# Fitting a nanobody to a DUF493 protein

A phenylalanine sits at the start of a strand on our target, just past a loop rich in serines. Its ring offers a binder a flat, oily surface right beside a cluster of polar groups. The target is a DUF493 domain-containing protein from Flavobacteriales, and the sequence here may be just one domain of it.

Target sequence: MEEFEGLKVQLEQTDFPQVYFFKFIVPNKNDNVARVSALYSSDTQVQMKPSSSGKFISMSAKQVMLSADEIISIYKKASAIEGIISL

Starting nanobody: QVQLQESGGGLVQPGGSLRLSCIASGRISDGFSMGWFRQVPGKERTFVSGISLINGIAYYVNSVKGRFTISRDRAKNTVYLQMNSLKPEDTAVYYCAAIDLIGMEDYWGQGTQVTVSS

Backbone model:
Amino acid sequence: MEEFEGLKVQLEQTDFPQVYFFKFIVPNKNDNVARVSALYSSDTQVQMKPSSSGKFISMSAKQVMLSADEIISIYKKASAIEGIISL
Amino acid sequence: QVQLQESGGGLVQPGGSLRLSCIASGRISDGFSMGWFRQVPGKERTFVSGISLINGIAYYVNSVKGRFTISRDRAKNTVYLQMNSLKPEDTAVYYCAAIDLIGMEDYWGQGTQVTVSS
């Protein structure tokens, strides 16, 4: 029901602000790269690696996060991307 | 290194059900995700459903939510797609895919045809 409640509980046991590592894998189609990049602040560097066939792209970023809710908000927005794998 | 074999496709009437199977052989680990894509002639292959082999979390494209269920049998290295309430729009070749999330190596089956028509 609350699909991120367990993650939220774990995050609330840690100190903030913290550098959080996000890794998402998306199908390499449409504007998925742009949609994942838009999850982050404009200063955040995103590293990308296509899969061997080029049909998937991994997108990694480190960003300073101020709260568990901010982290959860990114995961919720990411979940709207069809075929996304959140690591 | 990884071979995928799909089965279970066929012809079915609207509202019917099919269960697709994808048997994986080779070096599959929990660091993989597996899933299904589909392709209509003249269009690109699109995501249908996937499952993480680490935590079992399933993902679906919106058009199939509530109708399709992905599952796995860890002992048989098999992923299933239960397709219920099938519509003519679901007609496509369905491909099984596996991706090594660490190495970013992806693998594909040969496809199985699903046709939904009266």
């Amino acid at each position: 029901m609350e699909e991120f409640e367990g993650l939220k509980v774990q995050l609330e046991q840690t100190d903030f602000p913290q550098v959080y590592f996000f890794k998402f894998i998306v199908p390499n189609k449409n504007d998925n790269v742009a949609r994942v990049s838009a999850l982050y602040s404009s200063d955040t560097q995103v590293q990308m690696k296509p899969s061997s066939s080029g049909k998937f792209i991994s997108m990694s970023a480190k960003q300073v996060m101020l709260s568990a809710d901010e982290i959860i908000s990114i995961y919720k927005k990411a979940s709207a991307i069809e075929g996304i794998i959140s690591l | 290194q990884v071979q995928l074999q799909e089965s279970g496709g066929g012809l079915v009437q609207p509202g019917g059900s099919l269960r697709l199977s994808c048997i994986a052989s080779g070096r599959i680990s929990d660091g993989f995700s597996m899933g299904w894509f589909r392709q209509v002639p003249g269009k690109e292959r699109t995501f249908v459903s996937g499952i993480s082999l680490i935590n079992g979390i399933a993902y679906y494209v919106n058009s199939v939510k509530g109708r399709f269920t992905i599952s796995r049998d860890r002992a048989k290295n098999t992923v299933y797609l239960q397709m219920n309430s099938l519509k003519p729009e679901d007609t496509a070749v369905y491909y099984c895919a596996a991706i090594d999330l660490i190495g970013m190596e992806d693998y594909w089956g040969q496809g199985t045809q699903v046709t939904v028509s009266s």

All structures are computed, and every effect reported here is a model's judgment of the interface, with nothing measured. Numbering runs sequentially along each chain and follows no antibody scheme.

At the outset, the target's F56 touches the nanobody's framework residues F37 and W108, along with I99, M104 and D106 in its CDR3 loop. CDR3 also reaches the target's S51–S53 loop, I25 and I85, while the framework's F47, V61 and N62 meet the target's stretch at E82 and G83.

Each round makes substitutions in the parent, the best design so far. Only a variant that beats the parent replaces it.

## Round 1: E105Q + D106S

Consider E105Q + D106S in CDR3. Does the pair raise, lower or preserve predicted binding? It lowers it, and the parent stays.

In the parent, E105 hydrogen-bonds to the target's S52, while D106 bonds to S51, S52 and S53 and rests against F56. The variant has no reliable modelled pose. Removing both negative charges probably weakens the hold on the serine loop, though this round cannot separate their effects.

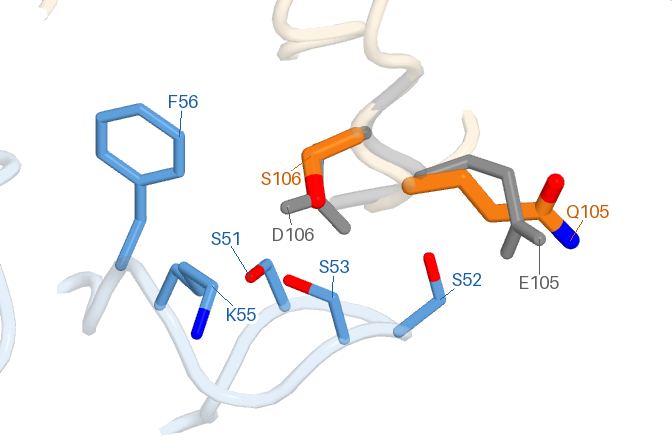
E105Q + D106S laid onto the parent's pose, with old side chains in gray, new ones in orange and the target's S51–S53, K55 and F56 in blue. Only one of the repeated predictions is pictured each time, with dashes for its possible hydrogen bonds; a bond that most other predictions lack is treated as absent in the text.

## Round 2: I99L

Does I99L confer improved recognition of the target? Yes, predicted recognition improves, and this variant becomes the parent.

Isoleucine at this CDR3 position packs against the target's F56. Leucine keeps that contact and also reaches I25. It branches one carbon farther from the backbone, which may fit the space between these hydrophobic residues better.

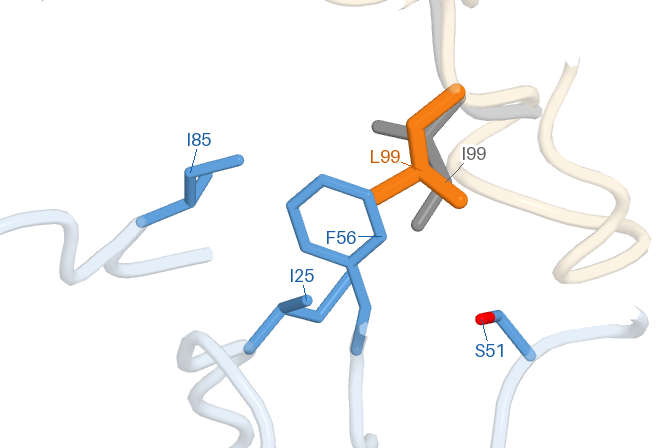
I99L beside the target's I25, S51, F56 and I85.

## Round 3: L99H + D106T

L99H + D106T: keep or toss, binding-wise? Toss; predicted binding falls sharply.

The parent's L99 lies against the target's I25 and F56, and D106 holds the serine loop. With a polar ring at the first position and no carboxylate at the second, the model cannot place the nanobody with confidence. Either substitution could be responsible.

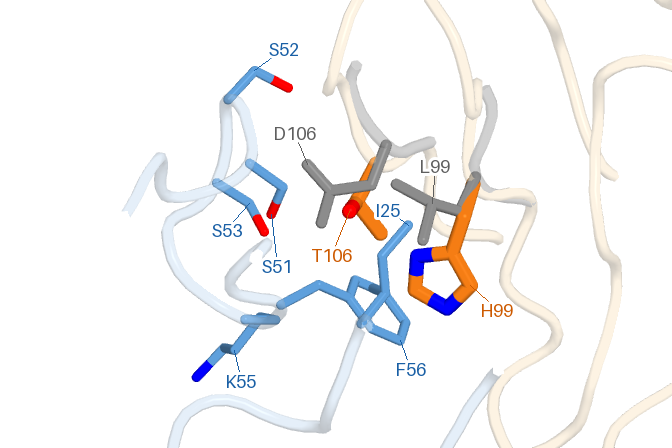
L99H + D106T overlaid on the parent's pose, near the target's I25, S51–S53 and F56.

## Round 4: E105D

What does E105D do to predicted binding? It leaves it about the same, so the parent stands.

Aspartate keeps the charge but is a carbon shorter, and the hydrogen bond to the target's S52 fades to a glancing touch. That bond seems to contribute little.

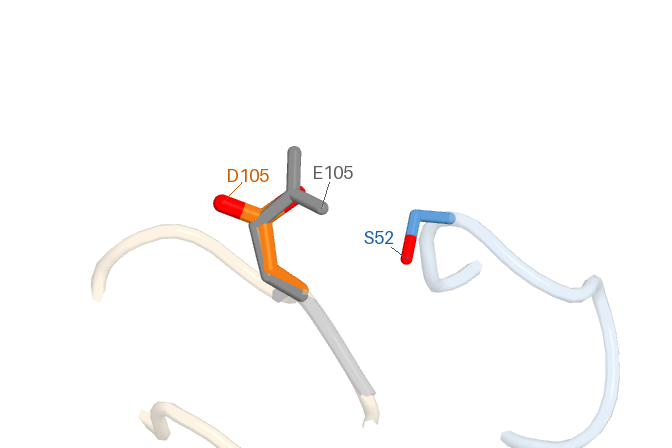
E105D next to the target's S52.

## Round 5: M104S

Does M104S improve recognition? No, predicted recognition becomes far worse, and methionine stays.

M104 in CDR3 lies across the target's I25, K49, S51, F56, I57 and S58, and its backbone hydrogen-bonds to that of S52. The serine variant yields no dependable pose. A small polar side chain presumably leaves this broad surface uncovered.

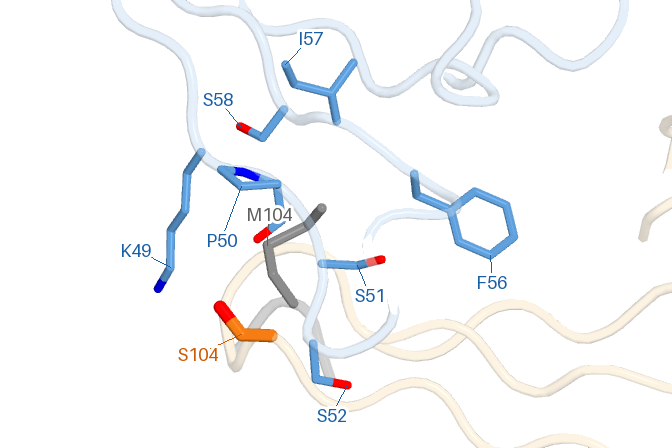
M104S superimposed on the parent's pose, with the target's K49–S52 and F56–S58.

## Round 6: D100N + E105D

Is D100N + E105D one to keep or toss? Toss; the model expects weaker binding.

The parent's D100, in CDR3, makes no lasting contact with the target, E105 bonds to the target's S52, and the variant's placement is uncertain. Since E105D alone changes little, suspicion falls on D100N or the combination. The contacts don't explain why, though D100 might help shape its own loop.

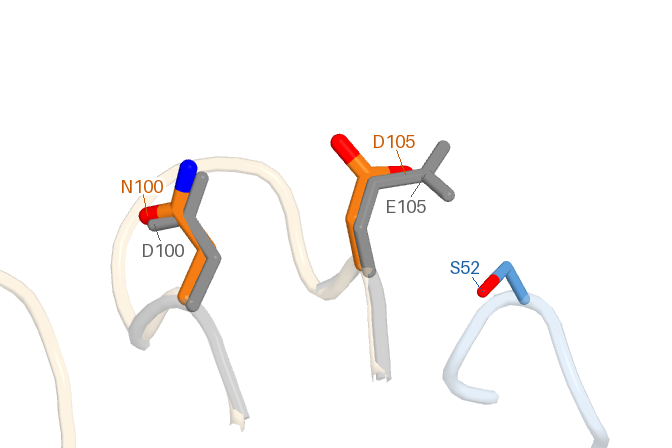
D100N + E105D, with the target's S52.

## Round 7: D106E

Consider D106E. Does predicted binding rise, fall or hold? It falls, so aspartate is retained.

D106 hydrogen-bonds to both side chains and backbone in the target's S51–S53 loop. Glutamate offers the same charge on a longer arm, yet no trustworthy pose emerges. The loop appears to need the carboxylate at a particular distance.

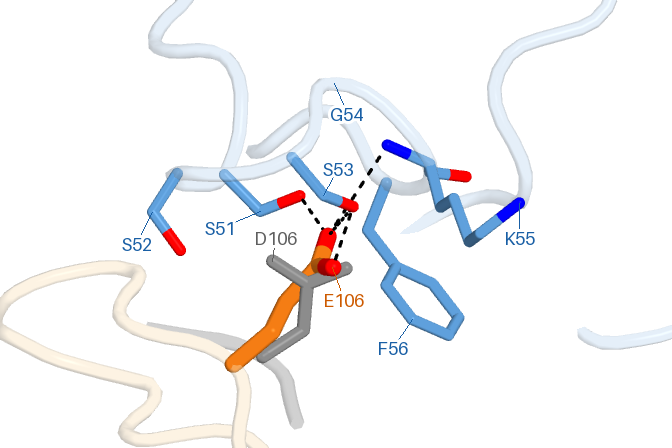
D106E by the target's S51–F56 segment.

## Round 8: D106P

Is the target better recognized with D106P? No, predicted recognition drops steeply, and the parent is unchanged.

Proline has neither a carboxylate nor a backbone NH, and it constrains the chain. It probably cannot reproduce D106's bonds to the target's serines, and the model finds no convincing way to dock the variant.

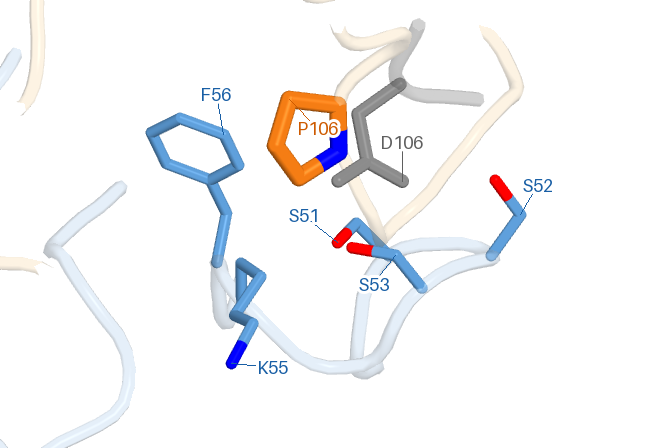
D106P placed on the parent's pose, near the target's S51–S53, K55 and F56.

## Round 9: S33T + L99S

S33T + L99S: keep or toss? Toss; predicted binding is much weaker.

The parent's S33, in CDR1, only grazes the target's I85, while L99 packs against I25 and F56. The variant's pose is unresolved. Losing leucine's hydrophobic bulk is a plausible cause, but S33T may contribute too.

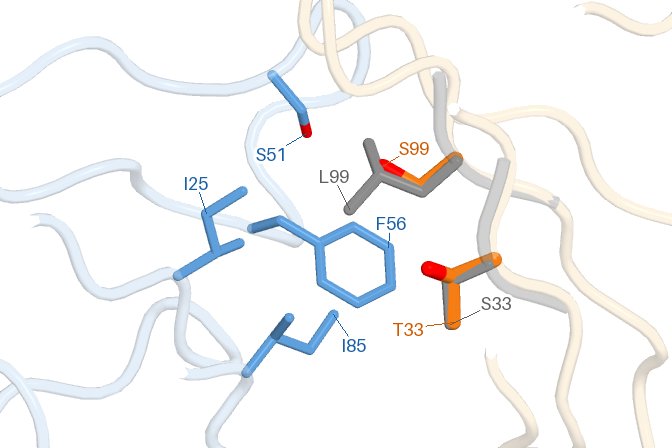
S33T + L99S laid onto the parent's pose, with the target's I25, S51, F56 and I85.

## Round 10: L99Q

Does L99Q raise, lower or preserve predicted binding? It lowers it greatly, and leucine stays.

Glutamine is roughly leucine's size but brings a polar amide to the spot facing the target's I25 and F56, and the model no longer settles on a pose. This single substitution suggests the position needs a nonpolar side chain, consistent with the histidine and serine variants.

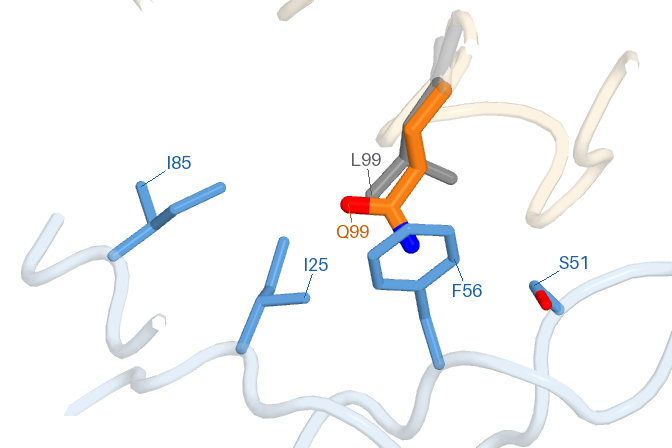
L99Q overlaid on the parent's pose, beside the target's I25, S51, F56 and I85.

## Round 11: G56N + A58G

Does G56N + A58G confer improved recognition? Yes, in the prediction it does, and both substitutions pass into the new parent.

Neither of these CDR2 positions touches the target steadily, before or after. Elsewhere, the nanobody's R45 comes to rest against the target's K55. A change in CDR2's shape could be involved, but the contacts offer no clear explanation, and neither substitution can be credited alone.

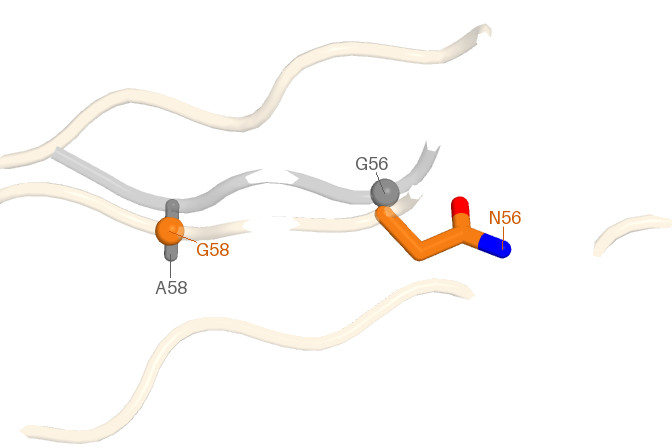
G56N + A58G on the nanobody, with no target residue close enough to draw.

## Round 12: M104L

M104L: keep or toss, binding-wise? Either would do. Predicted binding is about the same, so methionine remains.

Leucine retains the packing on the target's K49, S51 and S58 and the backbone bond to S52, but loses touch with I25, F56 and I57. Set beside M104S, this suggests that a sizeable hydrophobic side chain matters more than methionine's exact reach.

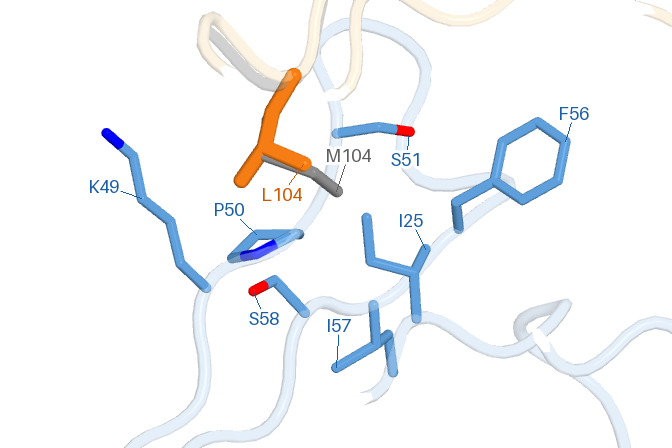
M104L among the target's I25, K49–S51 and F56–S58.

## Round 13: Y59F

Consider Y59F. Which way does predicted binding move? It hardly moves, and tyrosine stays.

Y59 in CDR2 brushes the target's G83, I84 and I85. Without the hydroxyl, the ring packs against G83, while the nanobody's L99 loses its contact with I25. These shifts may offset each other, or both may be minor.

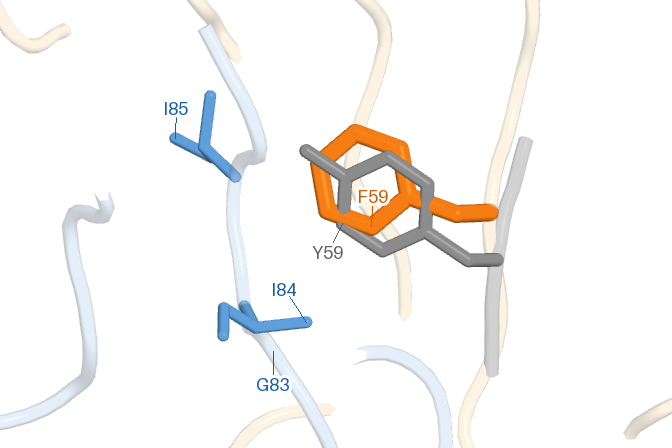
Y59F near the target's G83, I84 and I85.

## Round 14: L101N

Does L101N improve recognition of the target? No, predicted recognition is far worse, and the parent carries on.

In CDR3, L101 packs against the target's I25 and I85. Asparagine leaves both, touching L87 and making a backbone hydrogen bond to K23. The rest of the interface shifts too. The nanobody's Y59 packs on I85 and bonds to the backbone of S86, and its G103 bonds to K49, while its R45 and F47 lose contact with K55 and E82, respectively.

The new hydrogen bonds apparently cannot make up for the lost packing. Polar groups already have good partners in water, so bonding them to the target often gains little.

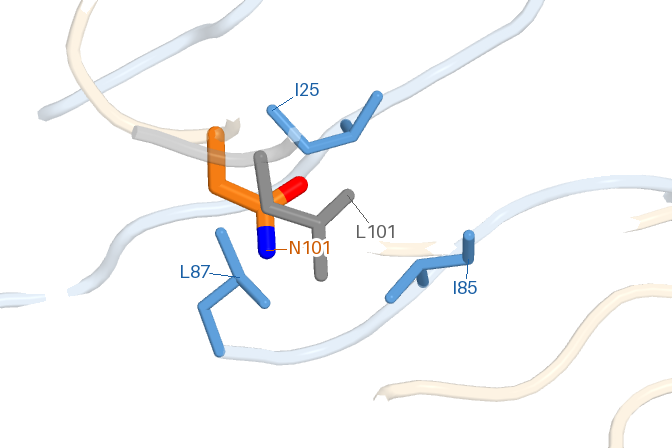
L101N with the target's I25, I85 and L87.

## Round 15: E105Q

Should E105Q be kept or tossed? It makes little difference to predicted binding, so the parent keeps its glutamate.

Glutamine preserves the hydrogen bond to the target's S52, and the charge seems dispensable. That points to D106S as the likelier cause of the first round's loss, although the parent has changed since then.

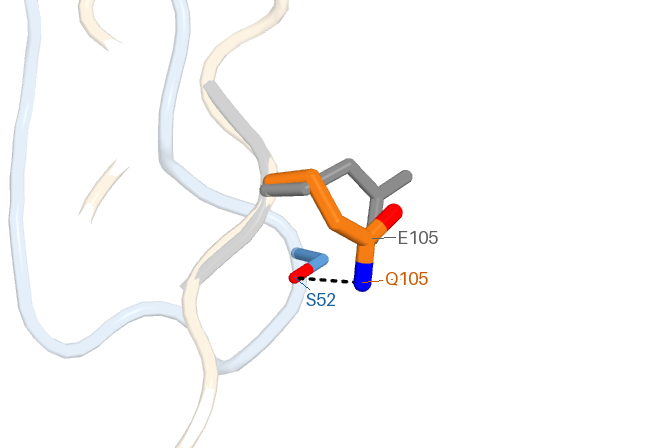
E105Q beside the target's S52.

## Round 16: I102L + D106Y

Does I102L + D106Y raise, lower or preserve predicted binding? It lowers it by a wide margin, and neither substitution is kept.

The parent's I102, in CDR3, has no steady partner on the target, whereas D106 is closely engaged with S51–S53. The variant cannot be docked reliably. A bulky, uncharged tyrosine probably suits that loop poorly, in line with the other replacements of D106, but I102L is not tested alone.

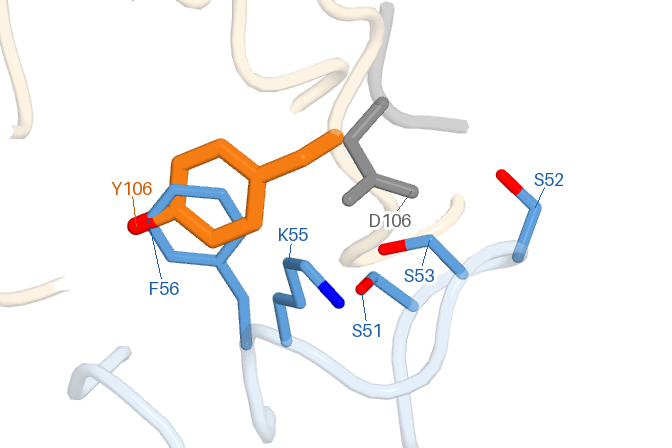
D106Y superimposed on the parent's pose, with the target's S51–S53, K55 and F56.

## Round 17: S52I

Does S52I in the nanobody's CDR2 confer improved recognition? Yes, the model predicts an improvement, and this becomes the parent.

The nanobody's serine has no consistent contact with the target. Isoleucine reaches the target's I85, likely extending the hydrophobic patch that L101 already covers. The contact between the nanobody's R45 and the target's K55 disappears, so it seems inessential.

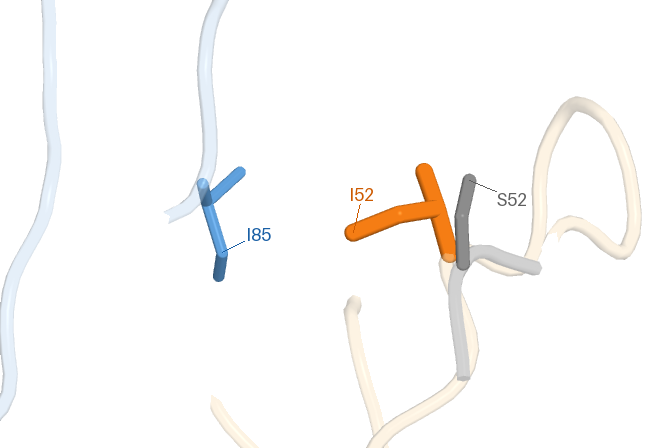
The nanobody's S52I against the target's I85.

## Round 18: M104L

M104L on this parent: keep or toss? Either, as predicted binding is essentially unchanged, and methionine stays.

This time leucine holds on to the target's I25 as well as K49, S51, S58 and the backbone bond to S52. It still misses F56 and I57. Hydrophobic bulk again seems to be enough.

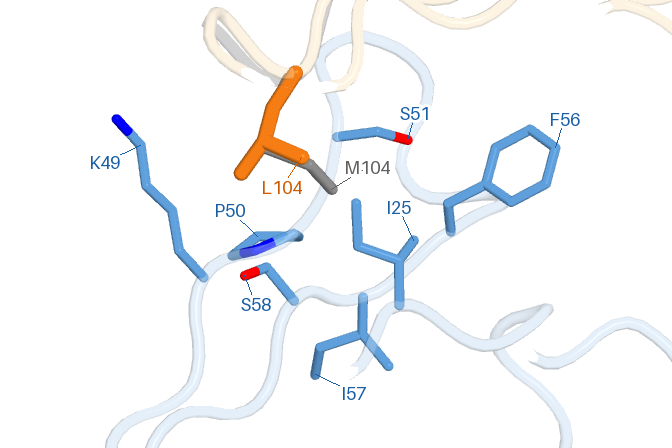
M104L alongside the target's I25, K49–S51 and F56–S58.

## The resulting design

The best design carries S52I + G56N + A58G + I99L. It is predicted to bind far better than the starting nanobody, and the model is confident in its interface.

Final sequence: QVQLQESGGGLVQPGGSLRLSCIASGRISDGFSMGWFRQVPGKERTFVSGIILINNIGYYVNSVKGRFTISRDRAKNTVYLQMNSLKPEDTAVYYCAALDLIGMEDYWGQGTQVTVSS

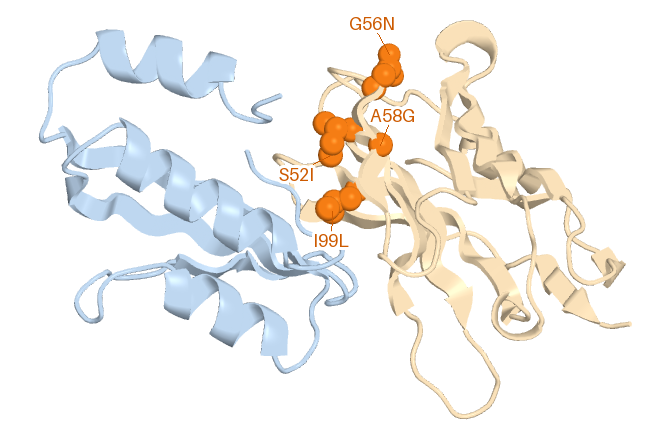
The whole final complex, with the target in pale blue, the nanobody in pale orange and the side chains that differ from the start as orange spheres.

## What this target wants from a binder

The predictions favor hydrophobic cover over the target's I25, F56 and I85. On the nanobody, that means leucine at 99 and 101, isoleucine at 52, and methionine or leucine at 104, which also lies along the target's K49, S51 and S58. Every variant with a polar residue at 99, 101 or 104 is predicted to bind far worse, even one that forms new hydrogen bonds.

At the target's S51–S53 loop, the predictions favor aspartate at the nanobody's position 106. Every variant that replaces it loses ground, including the one with glutamate. Position 105 is more forgiving, accepting glutamate, aspartate or glutamine, and position 59 takes tyrosine or phenylalanine.

The nanobody's G56N + A58G is favored as a pair, and D100 is safer left alone, though neither has a direct contact to explain it. Its framework completes the modelled interface, with F37 and W108 on the target's F56 and with F47, V61 and N62 around E82 and G83, but no round tests those positions.